Edits to a nanobody modelled against a bacterial methylmalonyl-CoA epimerase

Target, bacterial methylmalonyl-CoA epimerase: MKIDHINFNVSNLNQSVEFYKKIFGLEEKESGTSNASGNKYKIIGHPEKFYLCLYENTDNVKQNGFNHFGINVDNFQEMIELLRKNKVKIHYGGVVDWPESKSAYIEGPDGEEIEITQFFGGKLN

Starting nanobody, numbered sequentially rather than by an antibody scheme: EVQLVESGGGLVQAGGFLRLSCELRGSTSTNYDMAWFRQAPGKEREFVAGMSSGIIVAEFVKGRFTISRDNAKSTVYLQMSSLKPEDTAIYFCARTRVYGGSLFESKMAYWGRGTQVTVSS

Folding the sequences together gives this model.
């Protein structure tokens, strides 16, 4: 299993992307506007290592920073069975189907949102 | 004072459609996480659909329910189609105090009073 992604809220998307490109050499893999929030976003990273999902939020900037993180697992169905056995709630009405992958969303002991992914980066590559 | 006012519930036959509305009052900000939850008699409240950094729709309503927003009217919608008797419940809208990126029930700061949806066979 490995870290799939980390989702951030940032105040200036272009500034953040340039910082990560300059310091860590991360490549832009996707950009767009969220249908949910209308906020601009960019996905940057390295296809074999991890992704950072950066969403621009110019309102309430004091709440920016960490959103959630994803963990990719080798056997998604076995993970789901383990969660049920340990009585861990799978949020959002159960397993979520994305076009190329499945996810389960769970809550850590301190309220942290954790996304368990079937395929690394949702097959973003 | 943020207030959520739901409307659009009612009685409908199976296979029918409804649009639920959630009007957000007391704020001009459009930067929030928002979700619809439902509770059938004798069951726990469950997530239906929400808008945060992305749109998430519970699998048991995917393809049938659509969430959208009209920022000019400060209103979020749940468009419901192909309704089944199992969709009978009180539907609540809820939102976070500020945008945070999570739609977990535990993160919701403001709740509507709910609107009844009844689907007859």
């Amino acid at each position: 299993m490995k870290i799939d992604h980390i989702n951030f809220n940032v105040s200036n998307l272009n500034q953040s992307v340039e910082f990560y490109k300059k310091i860590f050499g991360l490549e832009e893999k996707e950009s767009g506007t969220s249908n949910a929030s209308g906020n601009k976003y960019k996905i940057i990273g390295h296809p074999e290592k991890f992704y950072l999902c950066l969403y621009e939020n110019t309102d309430n900037v004091k709440q920016n920073g960490f959103n959630h993180f994803g963990i990719n697992v080798d056997n998604f169905q076995e993970m789901i069975e383990l969660l049920r056995k340990n009585k861990v709630k799978i949020h959002y009405g159960g397993v979520v189907d994305w076009p190329e992958s499945k996810s389960a969303y769970i809550e850590g002991p301190d309220g942290e949102e954790i996304e368990i992914t079937q395929f690394f980066g949702g097959k973003l590559n | 004072e943020v207030q959520l006012v739901e409307s659009g519930g009612g009685l409908v036959q199976a296979g029918g459609f409804l649009r639920l509305s959630c009007e957000l009052r007391g704020s001009t900000s459009t930067n929030y996480d928002m979700a619809w939850f439902r509770q059938a008699p004798g069951k726990e409240r469950e997530f239906v659909a929400g808008m945060s950094s992305g749109i998430i729709v519970a699998e048991f309503v995917k393809g049938r329910f659509t969430i959208s927003r009209d920022n000019a009217k400060s209103t979020v919608y749940l468009q419901m189609s192909s309704l089944k008797p199992e969709d009978t419940a009180i539907y609540f809208c809820a939102r976070t105090r500020v945008y945070g990126g999570s739609l977990f029930e535990s993160k919701m700061a403001y709740w509507g009073r709910g609107t009844q949806v009844t689907v007859s066979s």

All structures and binding outcomes here are computed predictions, not experimental measurements.

The first variant carries S53Y in CDR2, where the serine lies against target Tyr55 and hydrogen-bonds through its backbone to target Ser34. Predicted affinity increases, and the variant becomes the template for further edits. The tyrosine keeps both contacts and also reaches target His68, so its ring probably fills space that serine leaves empty.

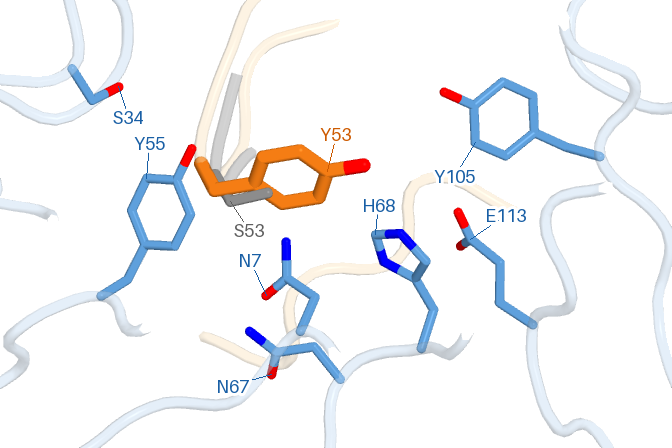
S53Y near target Ser34, Tyr55 and His68, with the old side chain gray, the new one orange and target residues blue. Throughout, dashed lines are the polar contacts of just the one model drawn; some don't hold up in repeat predictions, and the text doesn't count them.

Y53S/G101R/F104S restores that serine and alters CDR3, where Gly101 grazes target Asn67 and Glu113, and Phe104 rests against target His91, Tyr92, Tyr105, Ile106, Glu107 and Glu113. Predicted affinity decreases sharply relative to the template, and the edits are dropped. The binder can no longer be placed reliably. Losing both aromatic rings is a plausible cause, though the added arginine may contribute.

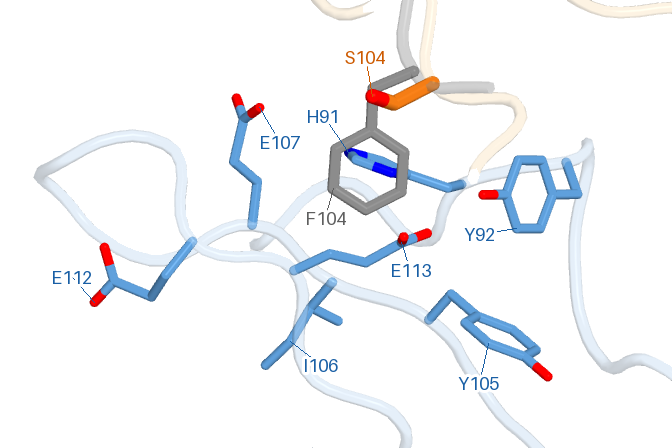
F104S with target His91, Tyr92, Tyr105 and Glu113.

S52R replaces a CDR2 serine that only skims target Ser34, Ala36 and Ser37. The result is a large increase in predicted affinity, and this variant becomes the template. Arg52 forms a salt bridge with target Glu113, suggesting that its length and positive charge suit an acidic site beyond serine's reach. Nearby contacts rearrange as well, with binder Ile56 meeting target Val96 and binder Ala58 meeting target Gly93.

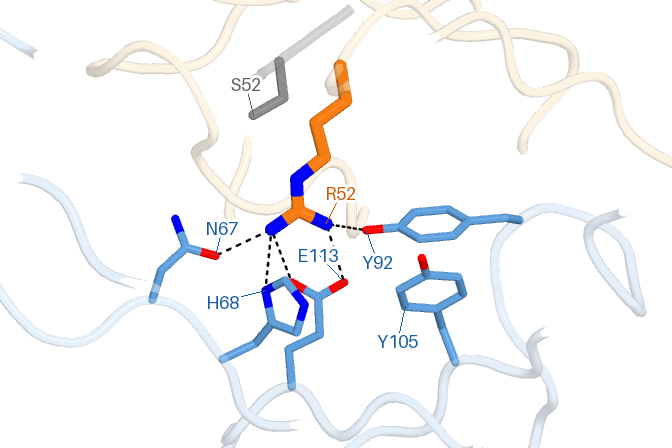
S52R with target Asn67, His68 and Glu113.

E59Y/V98T/Y99D spans CDR2 and CDR3. Binder Glu59 follows the target loop from Gly93 to Val95, bonding to its backbone, and Val98 touches target Asn57 and Gln63. Binder Tyr99 hydrogen-bonds to target Asn9 and Asn39 and lies against target Ser34 and Tyr55. Predicted affinity decreases greatly, so the template stands. Tyr59 finds no lasting partner, and Thr98 and Asp99 merely brush the region around target Gln63. Contact weakens at every edited site, so no one edit can be blamed.

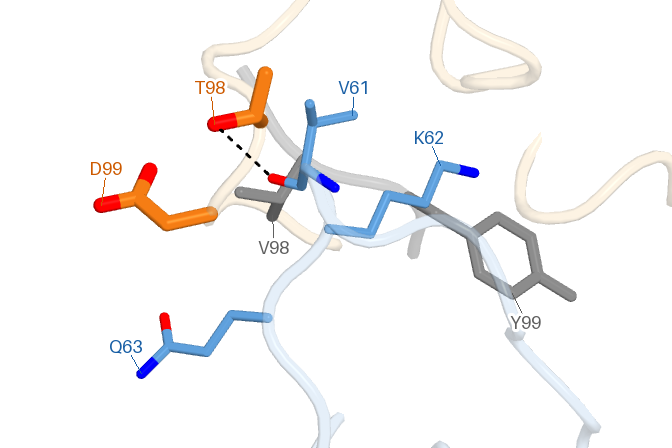
Y99D and V98T near target Val61, Lys62 and Gln63, with the old binder overlaid on the new pose.

Y99F removes only the hydroxyl from the CDR3 tyrosine beside target Ser34, Asn39 and Tyr55. Predicted affinity is essentially unchanged, and the template keeps Tyr99. Phenylalanine holds the same ring contacts and the backbone bond to target Asn9 but loses the hydrogen bond to target Asn39. The hydroxyl therefore appears dispensable.

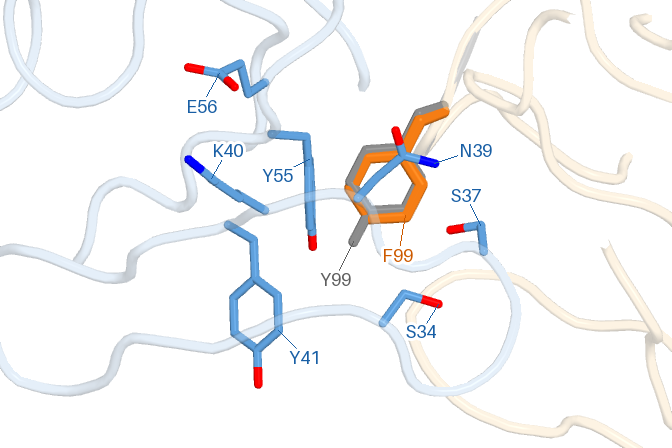
Y99F with target Ser34, Asn39 and Tyr55.

In Y32P, the edited CDR1 tyrosine has only marginal contact with target Ser37 and Asn39. Predicted affinity decreases, and the edit is set aside. Pro32 makes no persistent contact, while binder Val98 loses target Asn57 and binder Tyr99 loses target Ser34. The effect may be indirect, with proline reshaping CDR1 or removing support for CDR3.

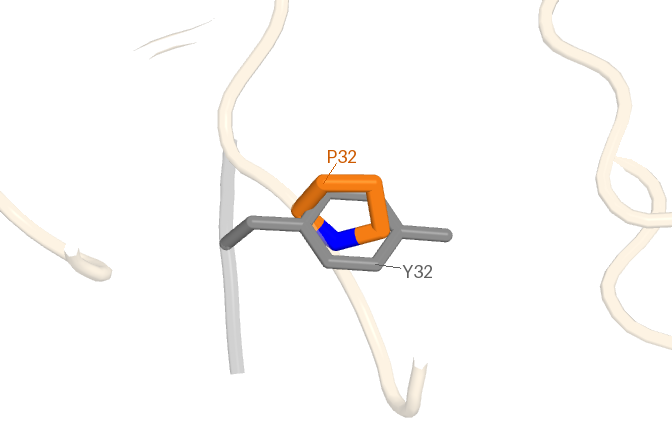
Y32P, with no target residue near enough to be drawn.

D33S/G54S/V98Y makes an edit in each CDR. Binder Asp33 grazes target Ser37, Gly54 grazes target Trp98, and Val98 contacts target Asn57 and Gln63. Here predicted affinity increases, and all three edits enter the template. Ser54 settles against target Trp98, Tyr98 stays on target Gln63, and Ser33 has no regular partner. New hydrogen bonds also join binder Asn31 to target Asn57 and binder Tyr53 to target Asn9. A closer fit across the loops may explain the gain, but the edits are not tested separately.

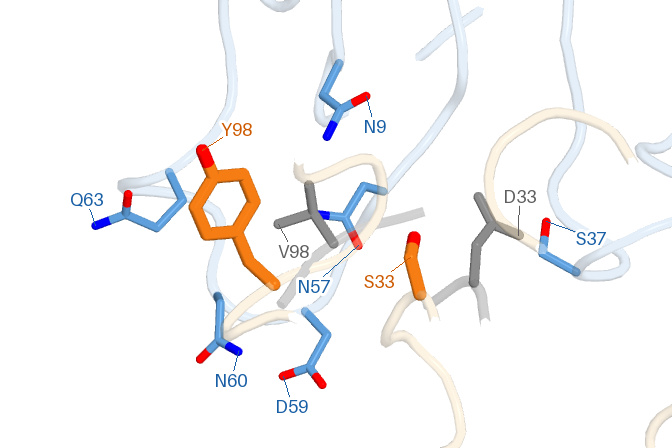
V98Y and D33S with target Ser37, Asn57, Asn60 and Gln63.

I55V/Y99R/K107R alters CDR2 Ile55, which touches target Ala36, and CDR3 Tyr99, now lying against target Ser37, Asn39, Tyr55 and Asn57. It also changes CDR3 Lys107, which bonds to the backbone of target Gly111. A steep decrease in predicted affinity leaves the template as it is. Arg107 preserves the backbone bond, but Val55 leaves target Ala36, Arg99 disengages, and binder Asn31 loses its hydrogen bonds. A flexible, charged chain is probably a poor substitute for the ring at 99, although the other edits may share the cost.

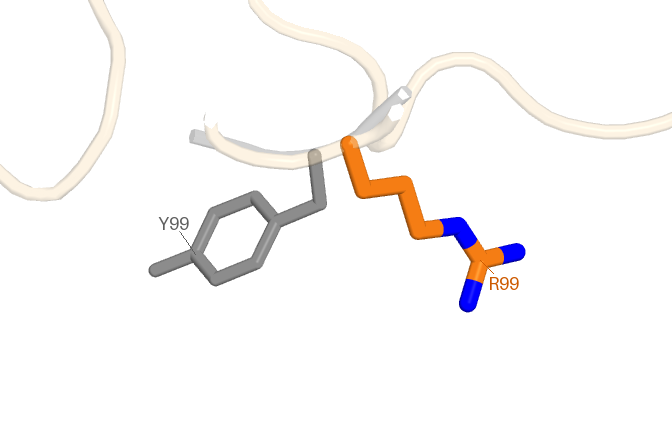
Y99R with the old binder overlaid on the new pose and no target residue near enough to be drawn.

R52F/S54G/F104P replaces binder Arg52, which bonds to target Asn67 and Glu113, Ser54, which touches target Trp98, and Phe104, which sits by target His91 and Tyr92. Predicted affinity decreases heavily, and the variant is discarded. The prediction settles on no dependable binding position. Phenylalanine cannot form the salt bridge and proline offers little of the surface of Phe104, so either edit could be responsible.

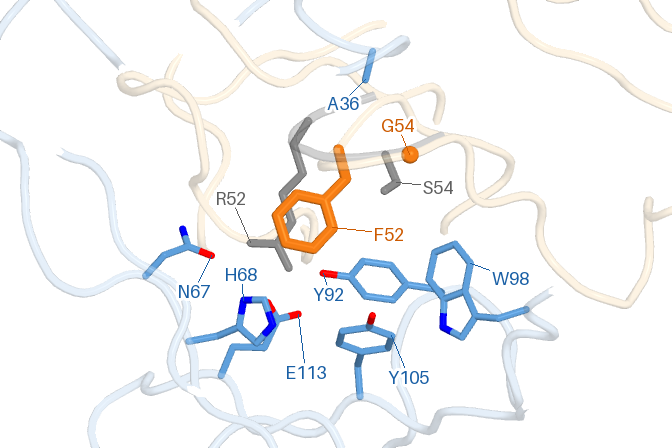
R52F and S54G with target Asn67, Trp98 and Glu113.

S54L/A58Q/Y99S changes the CDR2 residues against target Trp98 and Gly93, respectively, along with the CDR3 ring beside target Ser37 and Asn39. Predicted affinity again decreases by a wide margin, and none of the edits is kept. Leu54 still meets target Trp98, but Gln58 only brushes target Tyr92 and Gly93. Ser99 hydrogen-bonds to target Asn9 and Asn39 without covering the surrounding surface, which suggests that polar bonds do not replace the ring. Glutamine may also be too large for position 58.

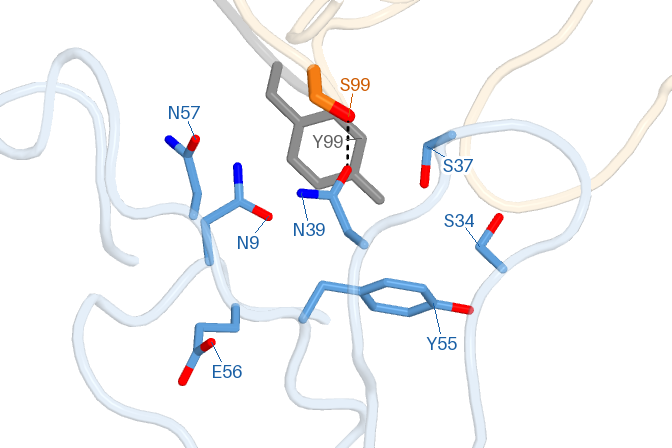
Y99S with target Asn9, Ser37, Asn39 and Asn57.

S106R lengthens a CDR3 residue that is only loosely in touch with target Glu107. There is no appreciable change in predicted affinity, and the template retains serine. Arg106 lies along target Glu107 and forms a salt bridge with it. The contacts do not explain the lack of gain, though desolvating the charges and ordering a long side chain may offset the attraction.

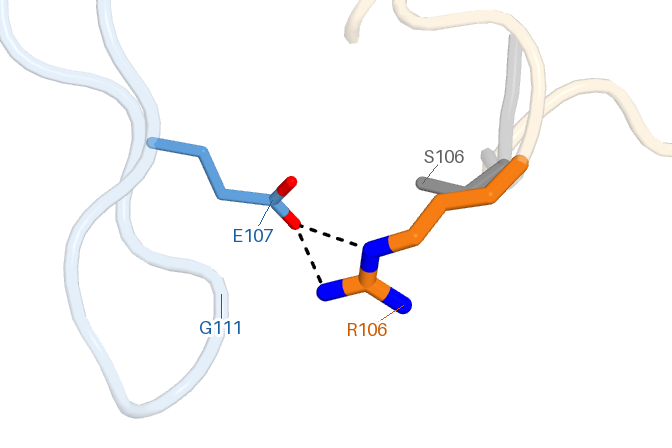
S106R with target Glu107 and Gly111.

R97K/G101E/S106H edits CDR3 residues that make glancing contact with target Asn60, Asn67 and Glu107, respectively. Predicted affinity increases, making this variant the template. His106 rests against target Glu107 and hydrogen-bonds to it, and binder Lys107 gains a salt bridge to the same glutamate. Lys97 and Glu101 engage the target little or not at all. Better pairing around target Glu107 may help, but S106R also reaches it without benefit, so histidine cannot be credited alone.

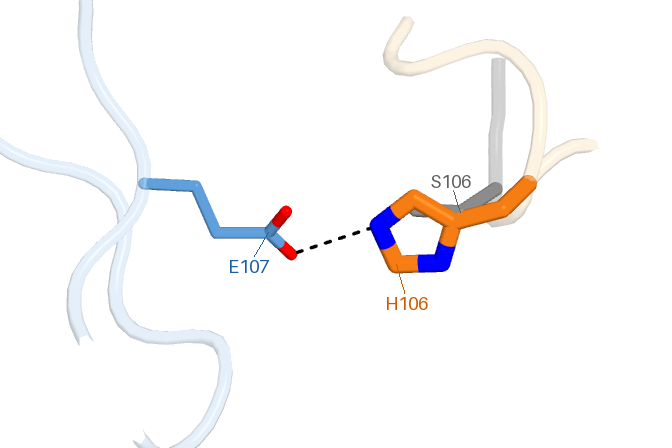
S106H with target Glu107.

Y53W/I55T/F104P changes binder Tyr53, which now hydrogen-bonds to target Asn9 and Asn67 while lying against target Tyr55 and His68. It also replaces Ile55, against target Asn35 and Ala36, and Phe104, against target His91, Tyr92, Glu107 and Glu113. The decrease in predicted affinity is large, and the template is retained. Trp53 occupies much the same site without the side-chain hydrogen bonds, Thr55 hardly reaches target Ala36, and Pro104 keeps only target His91. These losses probably add together.

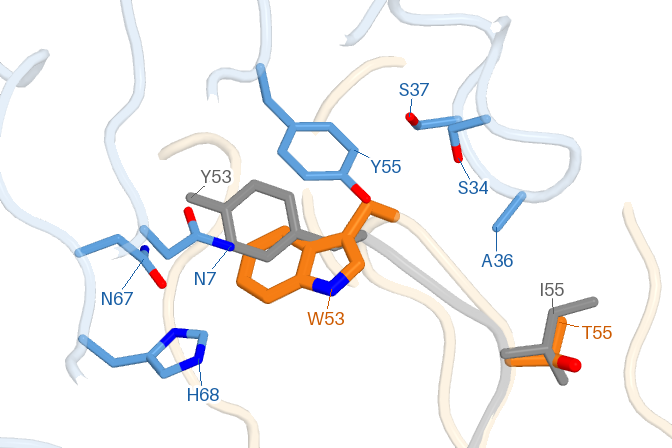
Y53W and I55T with target Ala36, Tyr55, Asn67 and His68.

E59I replaces the CDR2 glutamate that shares a backbone hydrogen bond with target Gly93 and touches target Gly94 and Val95. Predicted affinity holds about level, so Glu59 stays. Ile59 makes only faint contact with that loop, while binder Lys62 gains a bond to the backbone of target Asp97. The glutamate's contacts seem to be either minor or readily compensated.

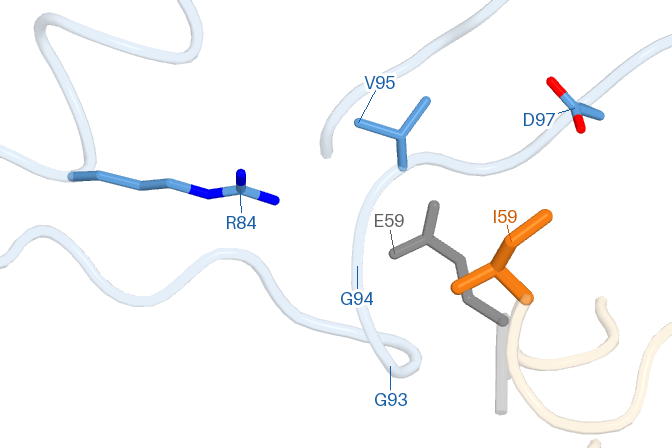
E59I with target Gly93, Gly94, Val95 and Asp97.

Y99K changes only the CDR3 tyrosine, which bonds to target Asn9 and Ser37 and lies against target Asn39 and Asn57. Predicted affinity decreases substantially, and the edit is rejected. Lys99 makes just a hydrogen bond to target Asn39, and binder Ser29 and Asn31 lose their bonds to target Asp59 and Asn57. Together with the neutral Y99F, this suggests that an aromatic ring best fills the site and helps keep CDR1 seated.

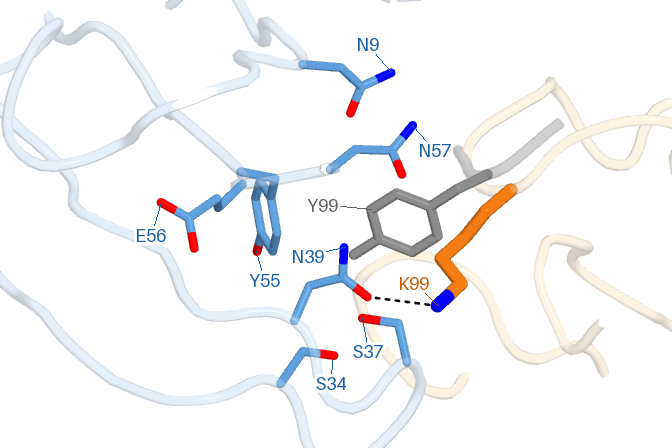
Y99K with target Asn9, Ser37, Asn39 and Asn57.

R52D/Y53W/F104P replaces the binder arginine paired with target Glu113, the tyrosine bonded to target Asn9 and Asn67, and the phenylalanine against target His91 and Tyr92. Predicted affinity decreases markedly, and the template is unchanged. No trustworthy arrangement of the complex emerges. An aspartate near target Glu113 would likely turn attraction into repulsion, but Y53W and F104P also occur in a much weaker prediction that retains Arg52.

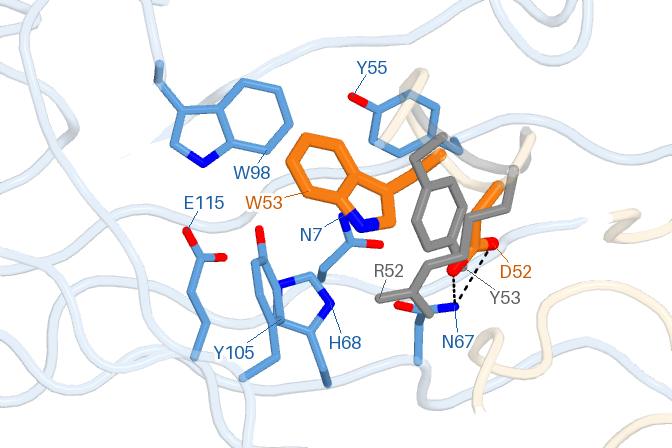
Y53W and R52D with target Asn7, Tyr55, Asn67 and His68.

Y53V edits only the CDR2 tyrosine that contacts target Asn9, Ser34, Tyr55, Asn67 and His68. A large decrease in predicted affinity follows, and Tyr53 is kept. Valine retains the backbone bond to target Ser34 and the contact with target Tyr55, much like the original serine. Binder Arg52 and Gly100 both lose their bonds to target Asn67, so the tyrosine appears to organize its neighbors as well as fill the site.

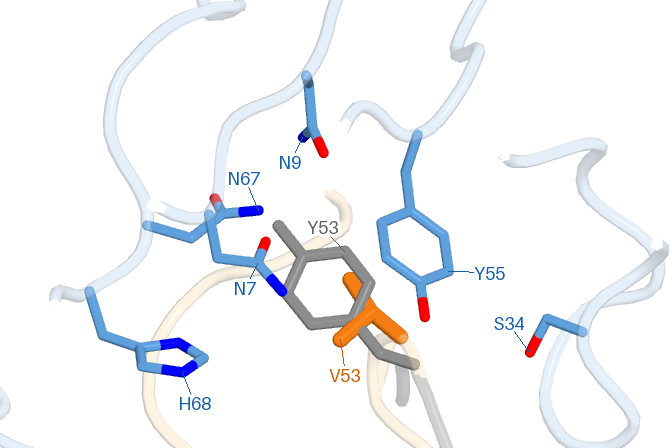
Y53V with target Asn9, Ser34, Tyr55, Asn67 and His68.

N31Y/A58L/K107S alters CDR1 Asn31, which hydrogen-bonds to target Asn39 and Asn57, CDR2 Ala58, which touches target Gly93, and CDR3 Lys107, which bonds to target Glu107 and Gly111. Predicted affinity decreases strongly, and the edits are not carried forward. Tyr31 moves to target Ala36 and Ser37 without those hydrogen bonds, Leu58 only skims target Tyr92, and Ser107 loses hold of the target. The lost polar bonds and the added bulk at 58 are all plausible causes.

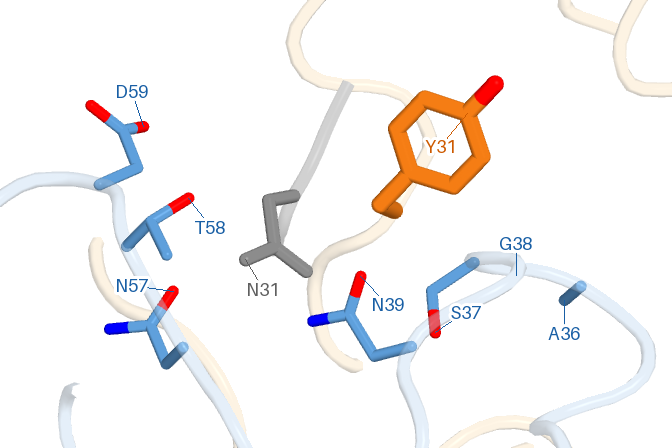
N31Y with target Ala36, Ser37, Asn39 and Asn57.

The best design overall is the template carrying D33S/S52R/S53Y/G54S/R97K/V98Y/G101E/S106H. Its interface is confidently modelled, and its predicted affinity is far higher than that of the starting nanobody.

Its sequence is: EVQLVESGGGLVQAGGFLRLSCELRGSTSTNYSMAWFRQAPGKEREFVAGMRYSIIVAEFVKGRFTISRDNAKSTVYLQMSSLKPEDTAIYFCARTKYYGESLFEHKMAYWGRGTQVTVSS

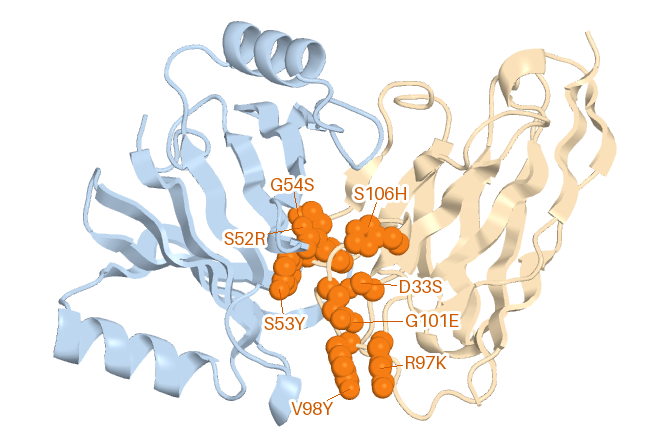
The whole final complex, with the target pale blue, the binder pale orange and side chains that differ from the start as orange spheres.

The predictions most clearly favor a long, positive side chain at binder position 52 to pair with target Glu113, a tyrosine at 53 among target Asn9, Tyr55, Asn67 and His68, and an aromatic ring at 99 beside target Ser37 and Asn39, where tyrosine and phenylalanine serve about equally. Evidence from combined edits also favors keeping binder Phe104 against target His91 and Tyr92, Asn31 for hydrogen bonds to target Asn39 and Asn57, Ile55 against target Ala36, a small residue at 58, and Lys107 beside target Glu107.

Binder positions 59 and 106 appear more tolerant, and an extra salt bridge does not necessarily raise predicted affinity. The predictions disfavor small side chains at 53, lysine at 99 and proline at 32. Less directly, they argue against other charged or small residues at 99, and against giving up the charge at 52 or the ring at 104.